Substitutions in a minibinder against Pseudomonas HU-alpha

The target was the DNA-binding protein HU-alpha from Pseudomonas.

Target sequence: MNKKQLINDIAKRAEMTRVEAGFVLNEFLDAVASALIAGERISLVGFGQFTVNHVPKRQGRNPQTGKKITIAARNKPVFKPGKKLKEAVR

Starting binder sequence: SSDSAAKVVVLALAGLMFQGPDDPEAIRHAAEQLAKALGMPVEEVEEGLKEIKTPKQAAKLMIKLVRALRRGGGREELRRLFREFFRELRRRR

Co-folded model of the target and the binder:
Amino acid sequence: MNKKQLINDIAKRAEMTRVEAGFVLNEFLDAVASALIAGERISLVGFGQFTVNHVPKRQGRNPQTGKKITIAARNKPVFKPGKKLKEAVR
Amino acid sequence: SSDSAAKVVVLALAGLMFQGPDDPEAIRHAAEQLAKALGMPVEEVEEGLKEIKTPKQAAKLMIKLVRALRRGGGREELRRLFREFFRELRRRR
Repeated sequence: MNKKQLINDIAKRAEMTRVEAGFVLNEFLDAVASALIAGERISLVGFGQFTVNHVPKRQGRNPQTGKKITIAARNKPVFKPGKKLKEAVR
Repeated sequence: SSDSAAKVVVLALAGLMFQGPDDPEAIRHAAEQLAKALGMPVEEVEEGLKEIKTPKQAAKLMIKLVRALRRGGGREELRRLFREFFRELRRRR
């Protein structure tokens, strides 16, 4: 399912136009991205949480040479499903 | 800024849309967030949000408020639109 197909499904389920459903979906996605960029967490009760995990610097090895290399720290956007969602897909 | 207020409006009402509009904890949480953006008493916003019965109604409110913010609307206009929305919702019952 792509974004266009999702918009069509939302429009049908919520009995709204595709233009309105697209507006809501785009605003939601932009709001999530903006919040995560600002270092905020988003909790959607009954669904899950969007957050950012800090992955610390660590050591690895070049698979061709075997030499030690440093793997840089990074921030990783993460979705943590809530209990209700986990049960629904079991 | 209007972007910050729009983010708050979107996330508050999206939470209500997803969870279903009849969950008291979802209503209170959305009301607390939305009241800050609108400059309204939490109790007034909560009483309004209790009138939402479908995700469609929450989406309509979101669209109305975000469009006003995008056109440069301030808190007074947002409060007016909020109150008008629920006045209209009650008349259609």

Every structure and binding outcome described here was predicted by computation, not measured.

The first candidate, L11R+F18Y+K56Q+V66T, ranked far worse than the starting design. In the binder's helix 1, Leu11 had rested against target Phe28, Ala31 and Ile42. Placing a charge in that nonpolar patch was a plausible cause, but the complex could not be modelled reliably and the substitutions were not separated.

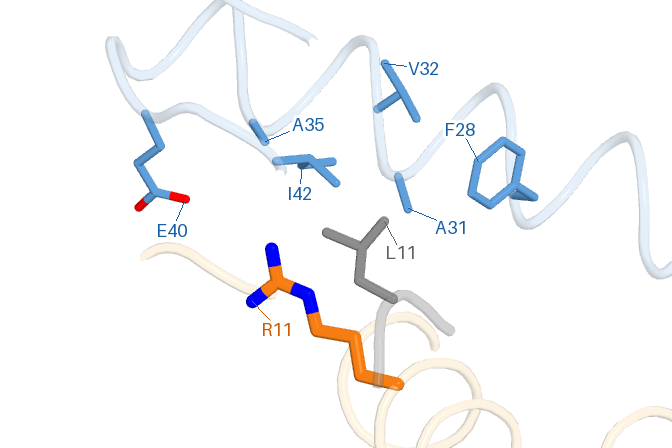
L11R near target Phe28, Ala31 and Ile42, with the old side chain gray, the new one orange and target residues blue. Throughout, dashed lines are the polar contacts of just the one model drawn; the description keeps to bonds found in a majority of the models.

K7E+F18M+A59L+K60R gave a poorer predicted binder than the starting design. Binder Lys7, in helix 1, had formed a salt bridge with target Glu40, and glutamate put a like charge there instead. Repulsion may have outweighed the added packing of Met18, Leu59 and Arg60 against the target.

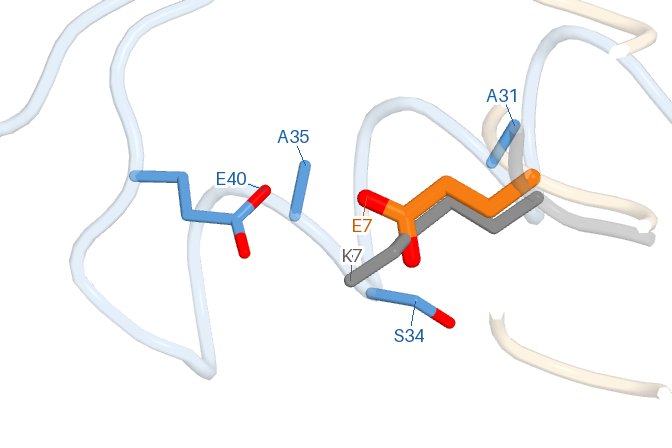
K7E beside target Ala31, Ala35 and Glu40.

A6R was predicted to be advantageous and became the running best. Alanine at this helix 1 position had made no lasting contact, whereas arginine reached target Glu27 to form a salt bridge. The gain probably came from pairing a long, positive side chain with an acidic part of the target helix.

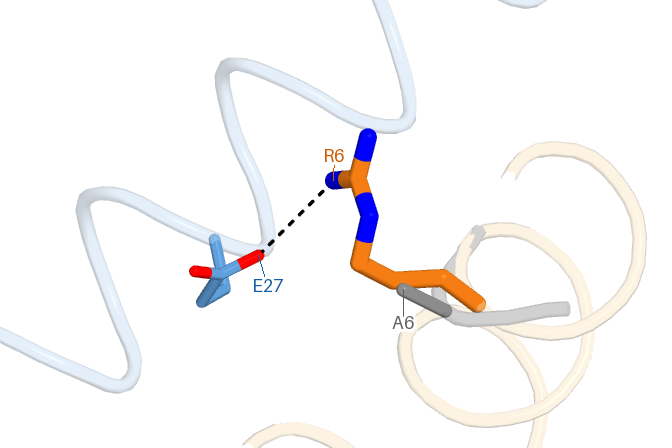
A6R with target Glu27.

Adding K7Y+H29L left the ranking about level, and neither substitution was kept. Binder Tyr7 preserved the packing against target Ala31, Ser34 and Ala35 but gave up the bridge to Glu40, while binder position 29, in helix 2, stayed out of steady contact. The bridge thus seemed dispensable when the packing survived.

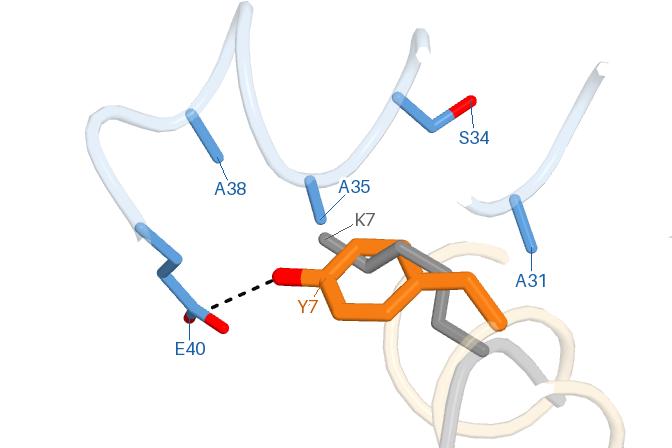
K7Y near target Ala31, Ser34, Ala35 and Glu40.

R6L+L11I+H29Y+R70G was a far poorer predicted binder than the running best. Binder Arg6 and Arg70, on helices 1 and 4, both lost their salt bridges to target Glu27, which was the likeliest cause. Ile11 retained leucine's partners, and new contacts from binder Tyr29 and Gln19 around target Val45 did not compensate.

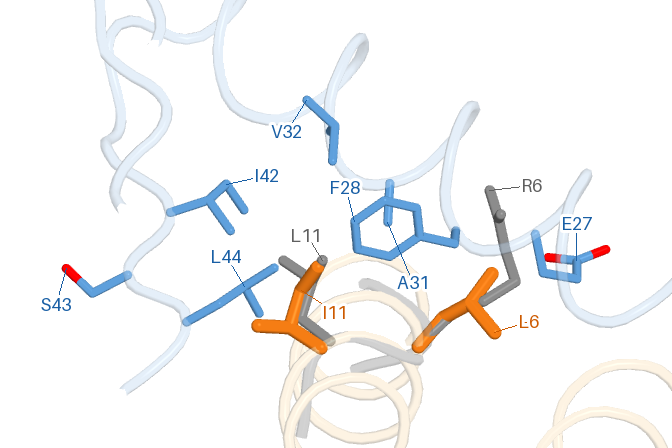
L11I and R6L with target Glu27, Phe28, Ala31 and Ile42.

The combination K7T+A14Q+E25W+R70H ranked worse. The shorter binder Thr7 touched only target Ala31, losing the Glu40 bridge, and His70 exchanged the bridge to target Glu27 for packing on Phe23. These losses probably outweighed the added reach of binder Gln14 to target Leu44. Binder Trp25 found no steady partner.

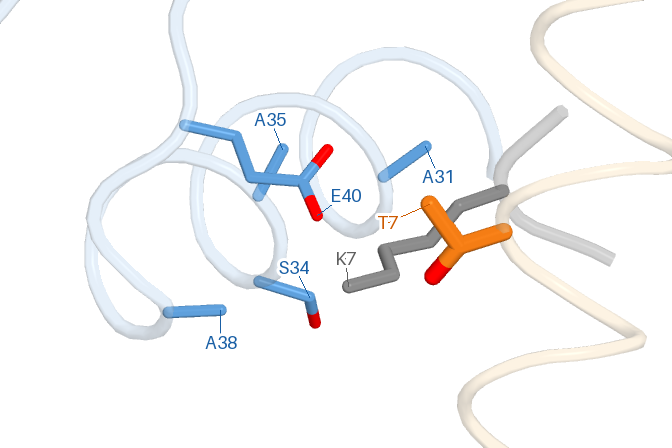
K7T beside target Ala31, Ser34, Ala35 and Glu40.

V10K+E25F+H29L+K56R was predicted to be severely damaging, and no dependable bound arrangement emerged. Binder Val10, in helix 1, had sat against target Glu27, Phe28 and Ala31. A long, charged lysine may have fitted poorly there despite the nearby acid, although its effect was not isolated.

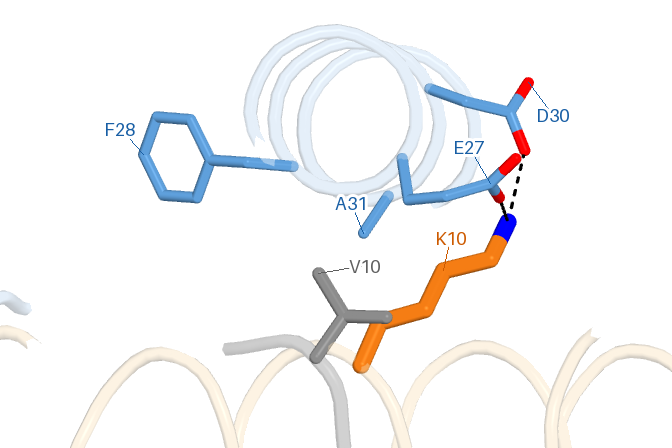
V10K among target Glu27, Phe28, Asp30 and Ala31.

M17L+Q19M was predicted to be tolerated, with no clear gain, and was not carried forward. In binder helix 1, Leu17 grazed target Val24 as methionine had, while Met19 traded target Val45 for Gly46, Phe47 and Lys84. Binder His29 also gained a hydrogen bond to the backbone of target Ser43, so broader contact did not guarantee a better ranking.

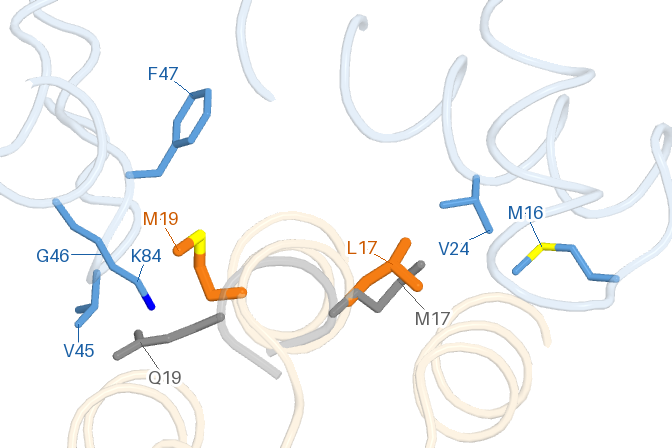
Q19M and M17L with target Val24, Val45, Gly46, Phe47 and Lys84.

K60L alone ranked about the same as the running best, which was retained. Leucine at this helix 4 position only brushed target Glu20, where lysine had formed a salt bridge. Either that bridge contributed little, or new packing of binder Lys56 on target Met16 offset its loss.

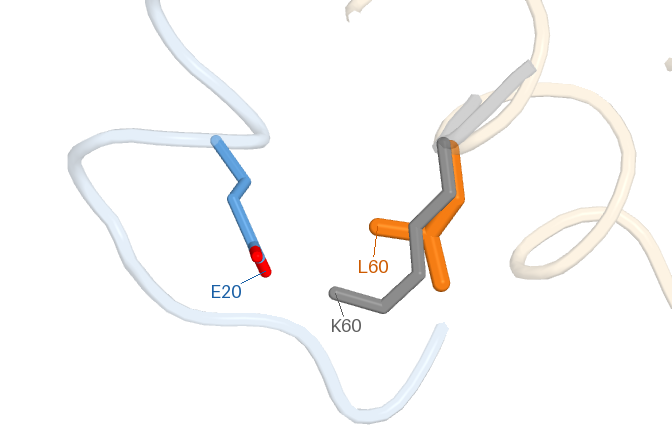
K60L with target Glu20.

L11Y+F18Y yielded a comparable predicted binder and was not adopted. Binder Tyr11 stayed against target Ala31 and Ile42 and hydrogen-bonded to the Ala31 backbone, but lost contact with Phe28. Binder Tyr18 kept its packing and bonded to the backbone of target Gly46. The new bonds may only have repaid the lost packing and the cost of taking hydroxyl groups out of water.

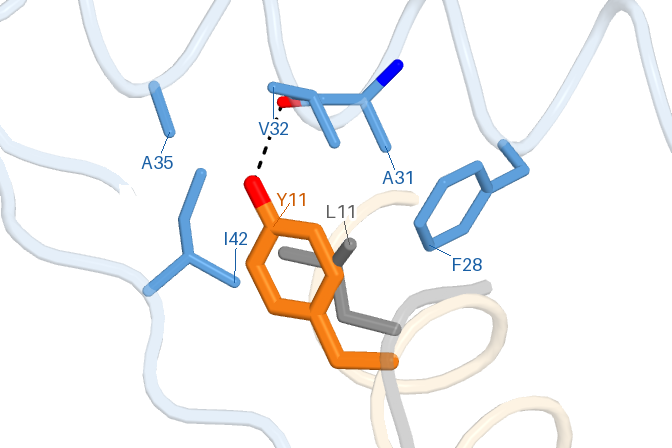
L11Y near target Phe28, Ala31 and Ile42.

With Q19M+K56W, the design ranked worse. In helix 4, binder Trp56 replaced a hydrogen bond to the backbone of target Glu15 with packing on target Ile10, Ala14 and Met16. Binder Met19, here against target Val45, Gly46 and Lys84, had been tolerated in an earlier pair, so the bulky, uncharged tryptophan was the stronger suspect.

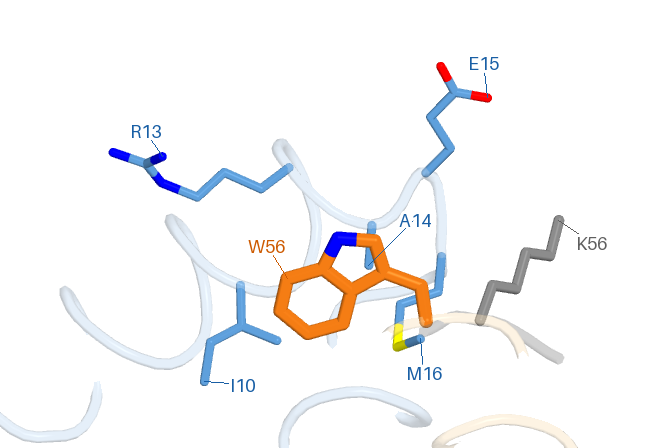
K56W beside target Ile10, Ala14, Glu15 and Met16.

The binder substitution A14P was predicted to be damaging. Both alanine and proline lay against target Phe28, so the contacts did not explain the result. Proline lacks the amide hydrogen needed for helical hydrogen bonding and may have strained helix 1.

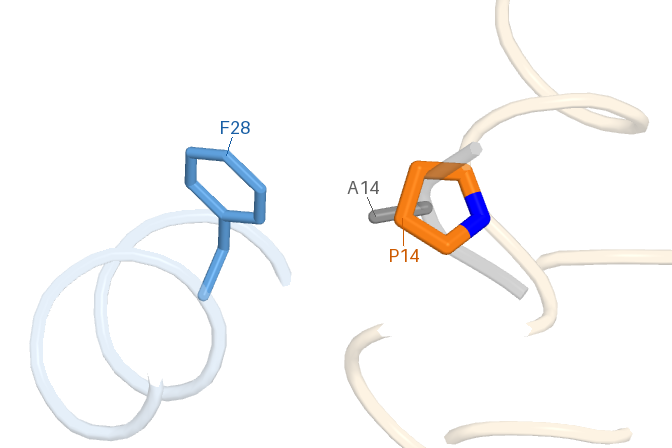
Binder A14P with target Phe28.

S4R+G15Q+Q19E+K56R produced a better predicted binder and became the running best. In helix 1, Gly15 had scarcely reached target Leu44, whereas Gln15 packed against Leu44 and Val45 and hydrogen-bonded to the Val45 backbone. Binder Arg56 gave up the backbone bond to target Glu15, lay against Met16 and took over the Glu20 salt bridge from binder Lys60. Binder Glu19 stayed on target Val45, and binder Arg4 made no steady contact. Gln15 and Arg56 were plausible contributors, but neither was tested alone.

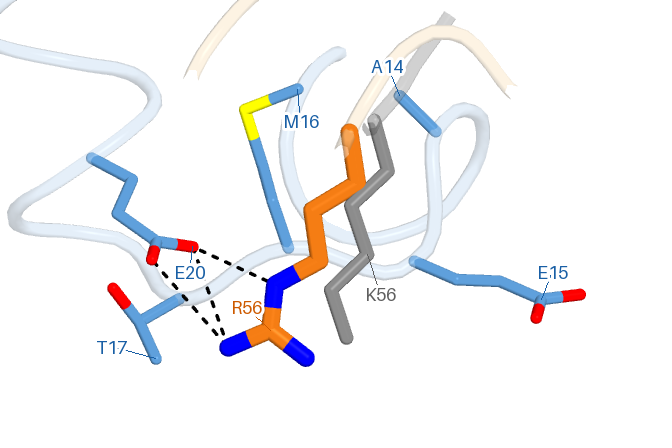
K56R near target Glu15, Met16 and Glu20.

P41S+P55L was predicted to be neutral and was set aside. Binder Leu55, in helix 4, packed against target Ala14, whereas proline had only skimmed that residue and Met16. Binder position 41, in a loop, had no steady contact before or after.

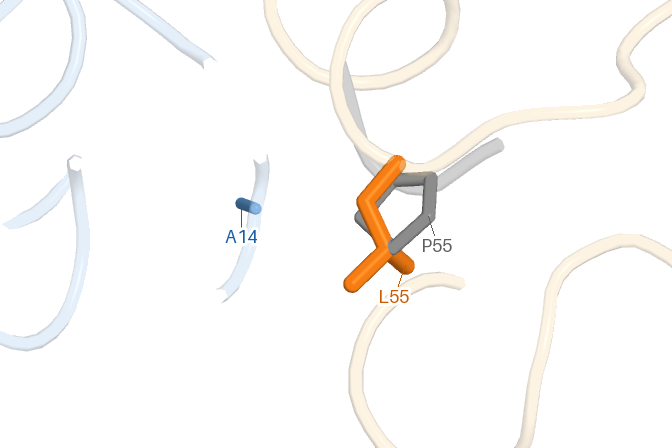
P55L with target Ala14.

The single substitution V66F ranked far worse. Binder Val66, in helix 4, had fitted against target Phe23 and Glu27, and with phenylalanine the binder could no longer be placed with confidence. The ring was probably too large for that space.

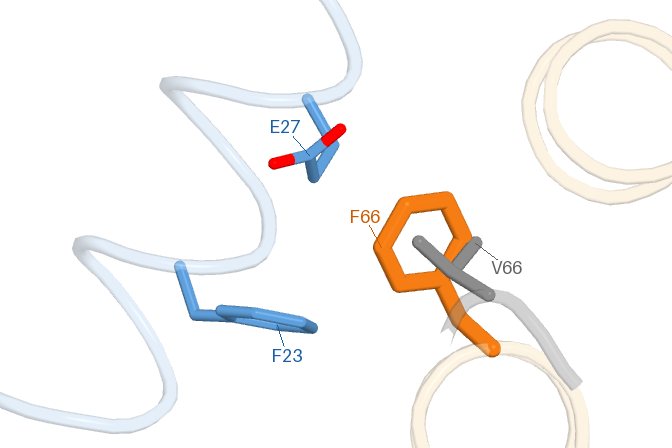
V66F beside target Phe23 and Glu27.

L34I+P55L ranked better and became the running best. Binder Leu55 again met target Ala14, while position 34, in helix 2, remained without a steady target contact. Binder Val10 and Met17 lost their packing on target Phe28 and Val24, respectively, and the contacts offered no clear explanation for the gain. Because P55L had been neutral alongside P41S, Ile34 may have helped through the binder's own packing, though it was not isolated.

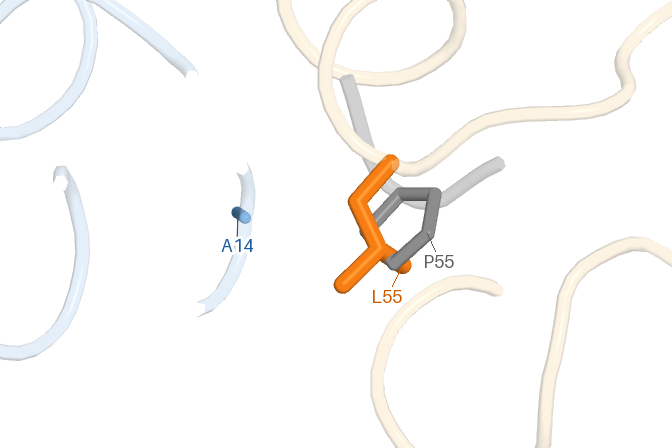
P55L shown against target Ala14.

The best design overall carried S4R+A6R+G15Q+Q19E+L34I+P55L+K56R. It was a far better predicted binder than the starting design, with a confidently modelled interface.

Final binder sequence: SSDRARKVVVLALAQLMFEGPDDPEAIRHAAEQIAKALGMPVEEVEEGLKEIKTLRQAAKLMIKLVRALRRGGGREELRRLFREFFRELRRRR

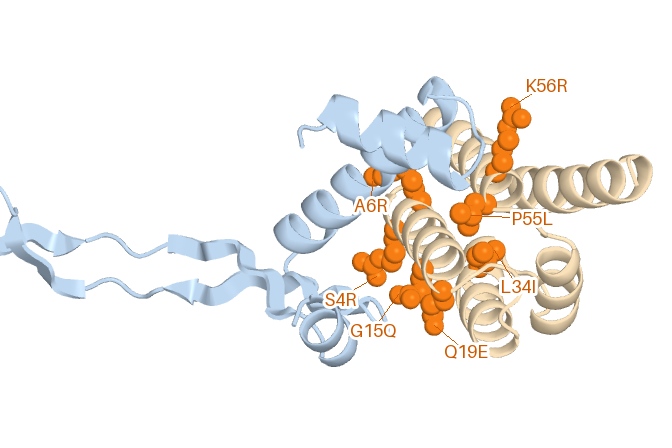
The whole final complex, with the target pale blue, the binder pale orange and side chains that differ from the start as orange spheres.

The predictions favored a nonpolar face on binder helices 1 and 4, bordered by positive charges. At its center, compact binder residues Val10, Ala14 and Val66 met the target helix bearing Phe23, Glu27, Phe28 and Ala31, supported by binder Ala59, Met62 and Ile63 around target Met16, Phe23 and Val24. Binder positions 11 and 18 suited larger hydrophobic side chains and tolerated a pair of tyrosines. At the edges, binder Arg6 and Arg70 paired with target Glu27 and Asp30, Arg56 with target Glu20, and Lys7 with target Glu40, while binder Gln15 supplied a hydrogen bond to the target backbone. Arg6 had the most direct support, whereas the charges at positions 7 and 60 appeared replaceable.

The predictions argued most directly against a bulky ring at binder position 66 and proline at 14. On the weaker evidence of combined substitutions, they also disfavored positive charge at 10 or 11, an acidic or short residue at 7, tryptophan at 56, and removal of the arginines facing target Glu27.